# Mutating a nanobody against a bacterial amidase

The target is a bacterial N-acetylmuramoyl-L-alanine amidase: MIMRTITLIIIHCSATPEGRRLDFETCRRDHIRHRGFTDIGYHFYITRDGEIHRGRPLEKVGAHCKNHNRHSIGICYEGGLSEDCTPADTRTLMQKGSMLALLRELRLLFPKALIVGHHDLNPVKPCPCFDAVKEYRF

The starting nanobody is: QLQLVESGGGLVQAGGSLRLSCTASGSYSKMGWFRQGPGKEREFVASIYRSVDVAYYADSVKGRFTISRDNAKNTLYLQMNSLKSEDTAVYYCAARPSLLTRSDFDHWGKGTRVTVSS

Predicted structure:
């Protein structure tokens, strides 16, 4: 049961370098312990192997984008930094495929929602380190 | 309820080829093949999304097996080439009905047996 109006689907990266893993449980634990959240802040987390992990239920408000959590779905992919810790599009082919397939399903459920990157709402951040608006023009 | 029916299994000589099929009775977002050899645990073979042309393969079959689907027939295929005795197994078709659910593959066929003789 979806009780909230969704107008945005916001793409994030975990800001982890290519040589370092941040699996779903570790990401969730970091958000709870170090950020004080009740659960992982995203609704979906996509690990480097392309697996889609479900975070918060869609009806729950996320914690991933200040001022935009109430009306959005948050999707995070593992990565966003090169091995030398600079912003980079580190998406694997499997992550690209999983993200596209997920977004197509979400667009069926929320046909009016705009797909944007975190940077498009907070320009000081490089996240998600690629141009999500241009890439997911449906 | 989503039903999966495999076909195409059989006996084949090493080095030969075989094509498996799996017909789904309803909608799905991702389908794949798993196999269980004698005395072994079930293992992933290959998977493919319905909505995008992205496929994944286990290392043991990469370059020899090709997964594909025909969306009009709601059918998944596995073309198996250069078969080895290690490929002997019961092959299971599996589906994930929606990417929005918690579970990955949660619908399974009854399997089709493939025997590769030396």

The site spans a target helix, from Leu93 to Leu109, and a neighbouring strand carrying Glu51, Ile52 and Arg54. Numbering is sequential along each chain and follows no antibody scheme. Every structure and binding outcome here is computed, and none is measured.

## Leu99Met and Arg102Phe

If Leu99Met and Arg102Phe are applied to the binder, predicted binding goes down. Binder Leu99 rests against target Ile52, Ala101, Leu102 and Glu105, while binder Arg102 sits near the like charge of target Arg54. Phenylalanine removes that charge, yet the variant cannot be placed reliably.

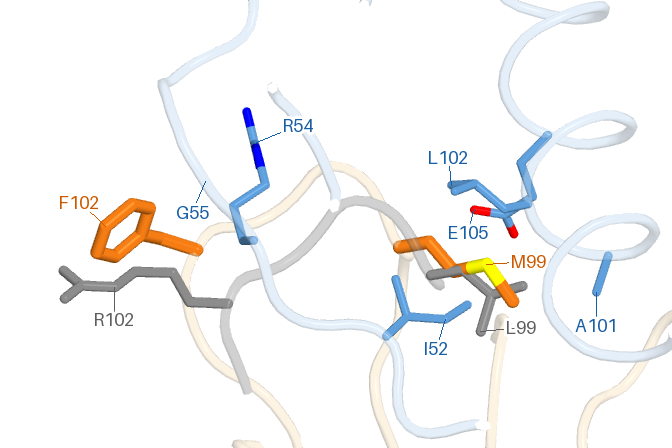
Leu99Met and Arg102Phe, with old side chains gray, new ones orange and target residues, including Ile52, Arg54 and Leu102, blue. Only one of the repeated predictions is pictured each time, with dashes for its possible hydrogen bonds; some don't hold up in repeat predictions, and the text doesn't count them.

## Tyr49Arg and Leu99Val

Built from the starting design, the Tyr49Arg and Leu99Val variant is the weaker predicted binder. Binder Tyr49 loses the ring that lies against target Ser98, and valine shortens the reach of binder position 99. Either could matter, but no dependable arrangement emerges.

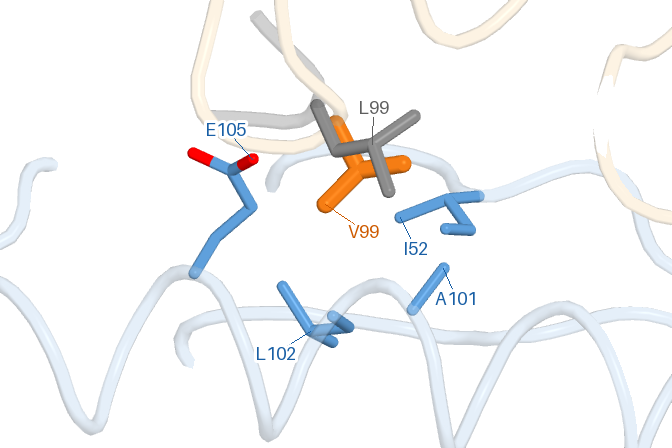
Leu99Val beside target Ile52, Ala101, Leu102 and Glu105.

## Val52Lys and Leu99Phe

Taken together, Val52Lys and Leu99Phe appear to disfavor modelled binding. Binder Val52 makes a hydrophobic contact with target Leu100, probably a poor setting for a charge, and phenylalanine may crowd the space leucine fills. The new contacts are uncertain.

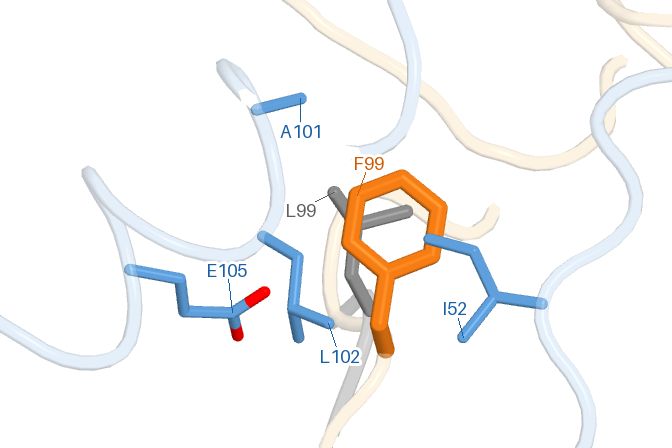
Leu99Phe among target Ile52, Ala101, Leu102 and Glu105.

## Leu99Trp and Leu100Tyr

Leu99Trp and Leu100Tyr are predicted to make the nanobody bind worse. Binder Leu100 lies along target Glu105, Leu106 and Leu109. Adjacent aromatics may be too bulky to replace the leucines, though the variant's placement is too doubtful to show this.

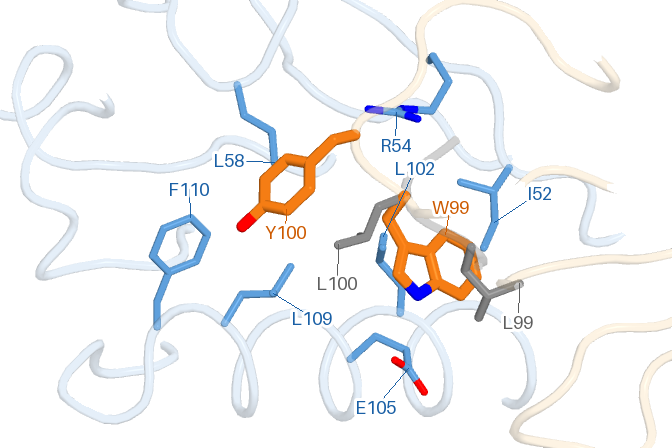
Leu99Trp and Leu100Tyr with target Ile52, Leu102, Glu105 and Leu109.

## Leu99Asp and Arg102Lys

Under Leu99Asp and Arg102Lys, computed binding is worse. The complex is poorly defined, but aspartate would bring a negative charge into a largely hydrophobic spot beside target Glu105. Lysine would keep the positive charge near target Arg54.

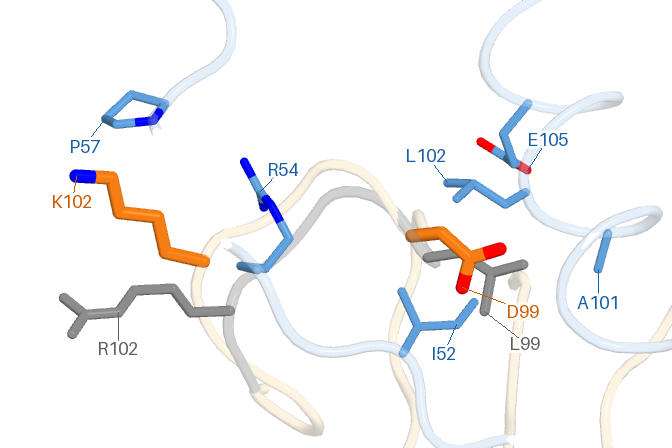
Leu99Asp and Arg102Lys with target Ile52, Arg54 and Glu105.

## Val52Ile and Ser98Arg

With Val52Ile and Ser98Arg applied, binding is expected to fall. Isoleucine adds bulk against target Leu100, and arginine replaces the binder serine that hydrogen-bonds to target Glu105. A salt bridge might seem plausible there, but no trustworthy structure supports one.

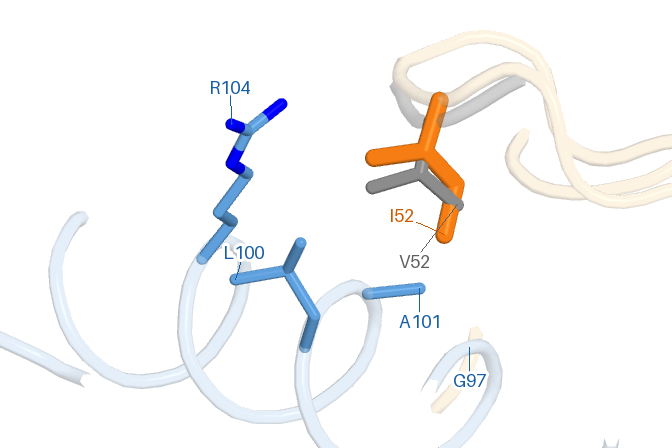
Val52Ile laid onto the earlier pose, near target Gly97, Leu100 and Ala101.

## Tyr49Ser and Val52Gln

The Tyr49Ser and Val52Gln variant is modelled as weaker than the starting design. An aromatic ring against target Ser98 and a valine against target Leu100 both give way to polar side chains. Lost packing is a reasonable guess, as the variant finds no clear position.

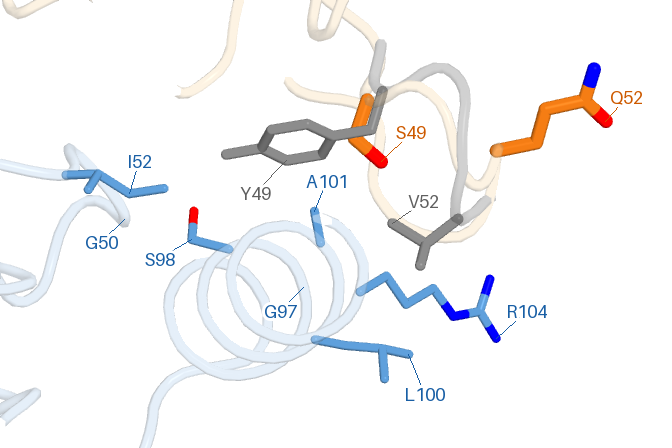
Tyr49Ser and Val52Gln laid onto the earlier pose, near target Ser98, Leu100 and Ala101.

## Tyr49Lys and Leu100Phe

As a pair, Tyr49Lys and Leu100Phe appear to weaken predicted binding. Lysine lacks the flat face that tyrosine offers target Ser98, and a rigid phenyl ring may fit poorly against target Leu106 and Leu109. Where the new side chains settle is unresolved.

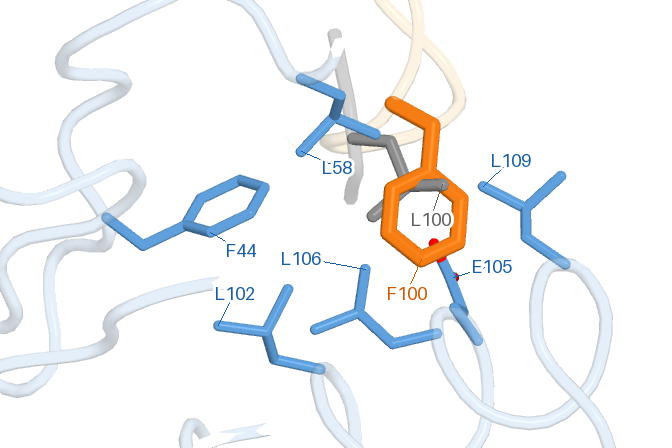
Leu100Phe with target Phe44, Glu105, Leu106 and Leu109.

## Tyr49Thr and Arg96Trp

Tyr49Thr and Arg96Trp make the nanobody a poorer binder in the prediction. Threonine may be too short to cover target Ser98, while tryptophan adds a large ring where binder Arg96 only grazes target Ile52. No convincing complex results.

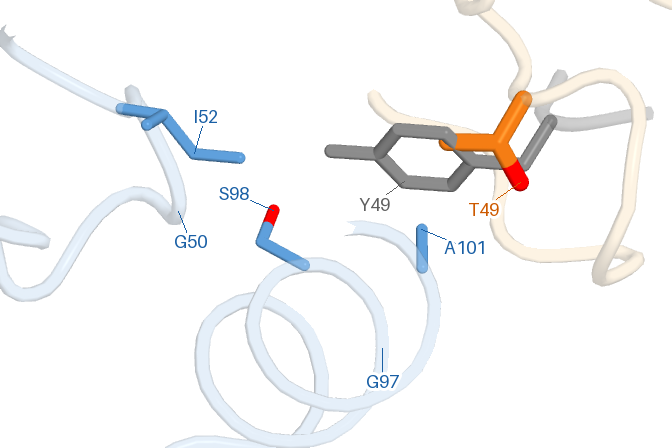
Tyr49Thr near target Ile52, Ser98 and Ala101.

## Leu100Ser and Arg102Lys

Under Leu100Ser and Arg102Lys, modelled binding declines. Serine gives up the hydrophobic surface that meets target Leu106 and Leu109, and lysine keeps a like charge near target Arg54. The variant's own contacts cannot be read reliably.

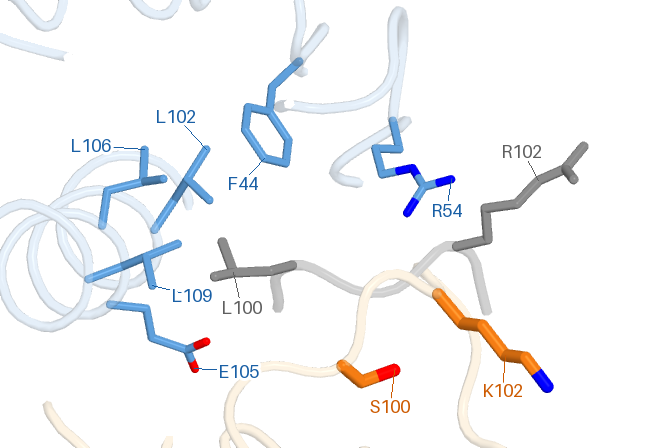
Leu100Ser and Arg102Lys laid onto the earlier pose, near target Arg54, Leu106 and Leu109.

## Leu99Asn and Leu100Ile

If Leu99Asn and Leu100Ile are introduced, predicted binding drops, so the starting design remains the best so far. Asparagine would put an amide against target Ile52 and Leu102, and isoleucine changes the shape presented to target Leu106. The docking is again uncertain.

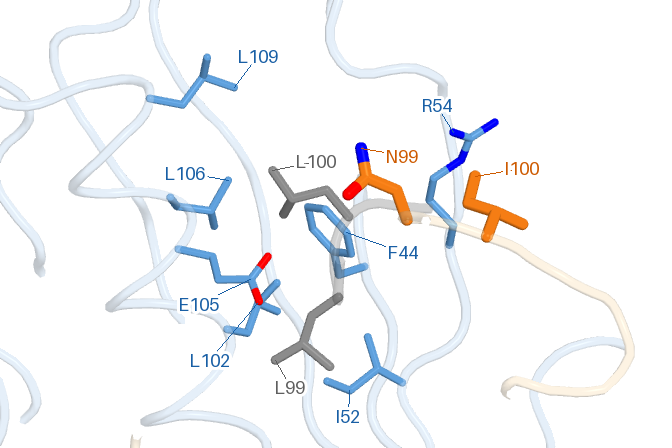
Leu99Asn and Leu100Ile laid onto the earlier pose, near target Ile52, Leu102 and Leu106.

## Thr101Arg and Arg102Ser

The Thr101Arg and Arg102Ser variant is predicted to be a far stronger binder and becomes the best design so far. Binder Thr101 only brushes target Arg54, whereas Arg101 makes a backbone hydrogen bond to it and a salt bridge with target Glu59. Binder Ser102 removes the like charge near Arg54. Both new attraction and relieved repulsion may contribute.

Elsewhere, binder Tyr56 gains a hydrogen bond to the backbone of target Ser98, and the binder's own Ser98 loses its bond to target Glu105.

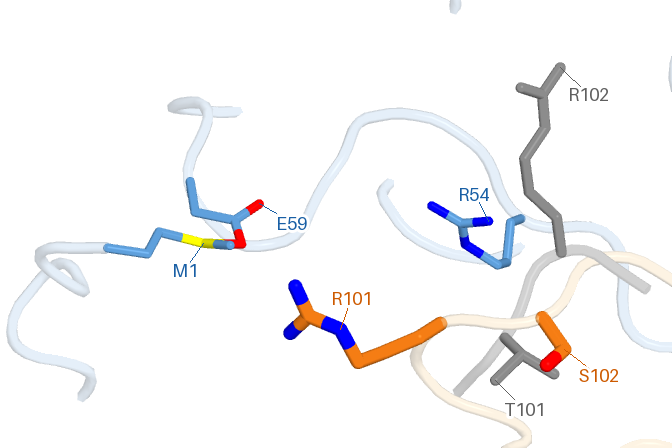
Thr101Arg and Arg102Ser with target Met1, Arg54 and Glu59.

## Tyr49Thr and Arg101Asp

Added to this new design, Tyr49Thr and Arg101Asp appear to disfavor computed binding strongly. Binder Tyr49 here hydrogen-bonds to target Ser98 and leans on it and Ala101, which threonine probably cannot match. Aspartate reverses the charge paired with target Glu59. The variant has no well-defined position on the target.

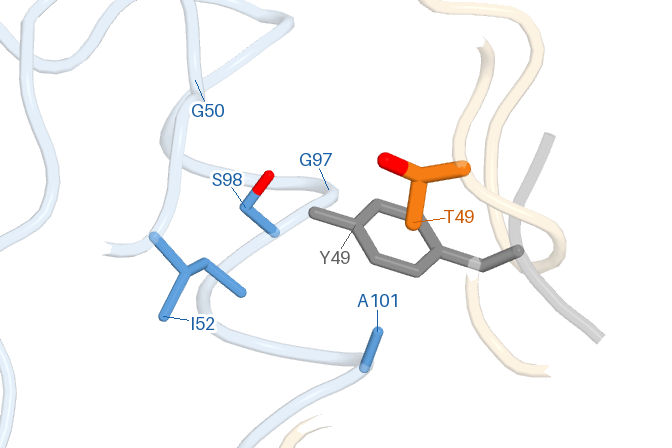
Tyr49Thr beside target Gly97, Ser98 and Ala101.

## Arg96Ala and Arg101Ser

Arg96Ala and Arg101Ser are expected to make the nanobody bind worse than the best design so far. Alanine loses the hydrogen bond that binder Arg96 now makes to the backbone of target Ile52. Serine keeps the backbone bond to target Arg54 but loses the Glu59 salt bridge. Other contacts shift too, with binder Leu99 leaving target Ile52, so the cost cannot be assigned to one loss.

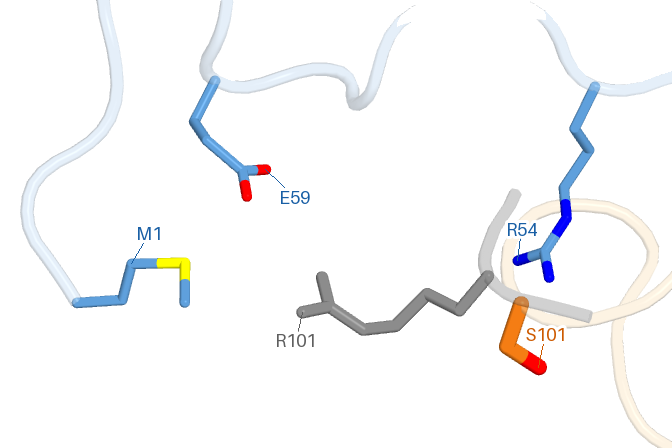
Arg101Ser with target Met1, Arg54 and Glu59.

## Ser29Asn and Ser102Arg

Under Ser29Asn and Ser102Arg, predicted binding is far worse. Asparagine may disturb the hydrogen bond from binder Ser29 to target Glu105, and arginine presumably restores the repulsion with target Arg54. The structure is too uncertain to confirm either.

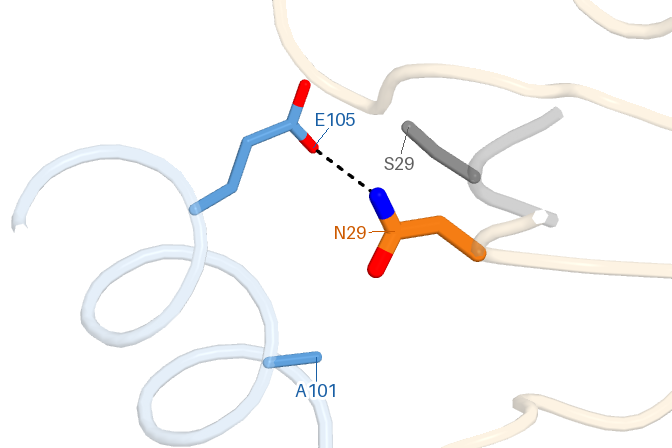
Ser29Asn near target Ala101 and Glu105.

## Lys30Arg and Arg96Ile

If Lys30Arg and Arg96Ile are applied, predicted binding goes up, and both mutations are carried forward. Binder Lys30 has no lasting target contact, but Arg30 forms a salt bridge with target Glu51, perhaps through its longer reach. Binder Ile96 gives up the bond to the target Ile52 backbone and finds no steady partner.

Binder Val52 gains contact with target Gly97 and binder Ser103 with target Arg54, while binder Leu100 leaves target Phe44. The salt bridge is an appealing explanation, but no variant isolates it.

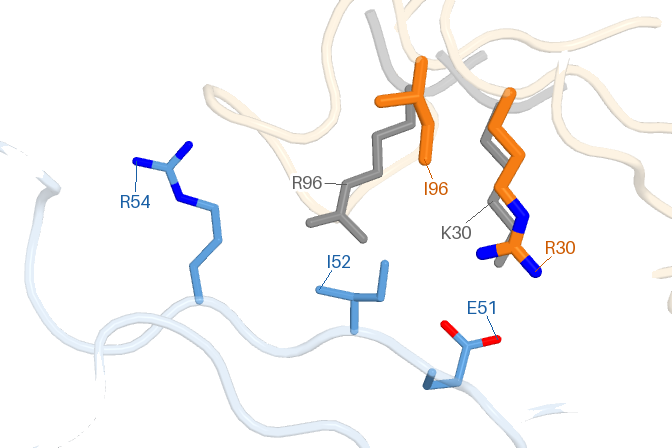
Lys30Arg and Arg96Ile with target Glu51, Ile52 and Arg54.

## Arg101Gly and Ser102Asn

Built from the best design so far, the Arg101Gly and Ser102Asn variant is a much weaker predicted binder. The local contacts do not explain this: binder position 101 keeps its backbone bond to target Arg54, and position 102 still only skims that residue. Binder Tyr56 does lose its bond to the target Ser98 backbone, and glycine may loosen the loop.

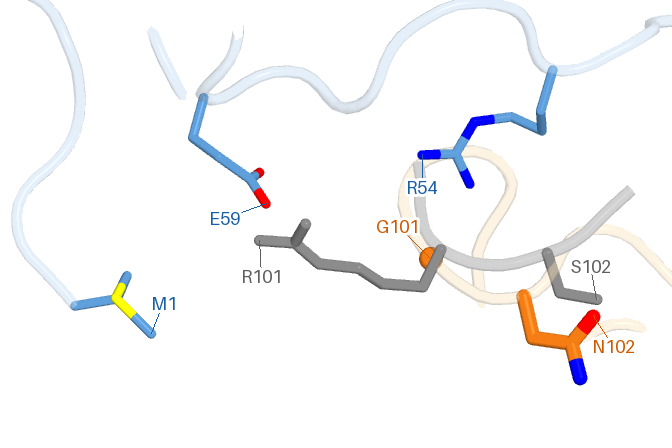
Arg101Gly and Ser102Asn with target Met1, Arg54 and Glu59.

## Ser98His and Arg101Asp

Together, Ser98His and Arg101Asp appear to reduce modelled binding sharply. Binder His98, like the serine, makes only marginal contact with target Glu105. Binder Asp101 loses the backbone bond to target Arg54 and may be repelled by target Glu59. Binder Leu99 also leaves target Ala101, while binder Tyr56 picks up target Gly50.

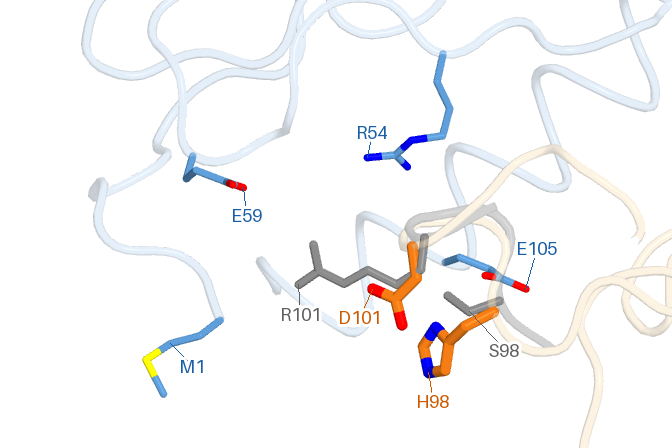
Ser98His and Arg101Asp with target Arg54, Glu59 and Glu105.

## The final design: Lys30Arg, Arg96Ile, Thr101Arg and Arg102Ser

The best design overall is: QLQLVESGGGLVQAGGSLRLSCTASGSYSRMGWFRQGPGKEREFVASIYRSVDVAYYADSVKGRFTISRDNAKNTLYLQMNSLKSEDTAVYYCAAIPSLLRSSDFDHWGKGTRVTVSS

It is predicted to bind far better than the starting nanobody, with moderate confidence in the modelled interface.

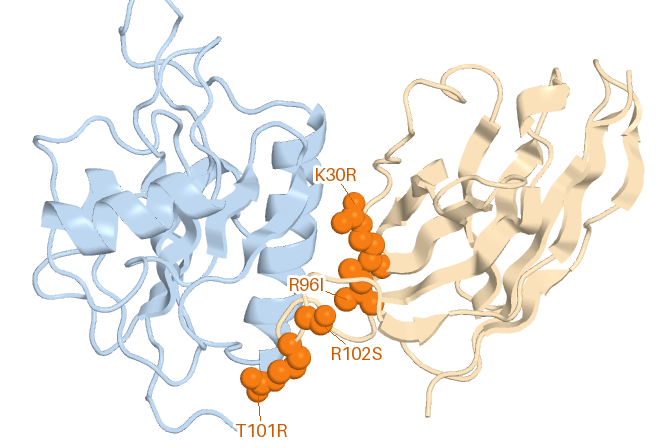
The final complex, with the target pale blue, the binder pale orange and side chains that differ from the start as orange spheres.

## What this target wants

Along the target helix, the predictions favor hydrophobic side chains of moderate size. Binder Leu99 lies between the helix and target Ile52, binder Leu100 meets target Leu106 and Leu109, and binder Val52 and Val54 cover target Gly97. Binder Tyr49 and Tyr56 add ring packing and hydrogen bonds to target Ser98, and binder Ser29 bonds to target Glu105. Every variant altering binder position 49, 52, 99 or 100 fares worse, although each carries a second mutation.

Along the strand, the predictions favor well-placed charge: binder Arg30 facing target Glu51, arginine at binder position 101, and a small neutral residue at 102. In the final design, binder Arg101 keeps its backbone bond to target Arg54 but no longer shows the Glu59 salt bridge, so that pairing alone is unlikely to explain the preference.

The predictions argue against aromatic or polar replacements for the binder's paired leucines, aspartate, serine or glycine at its position 101, and a positive charge at its position 102, beside target Arg54.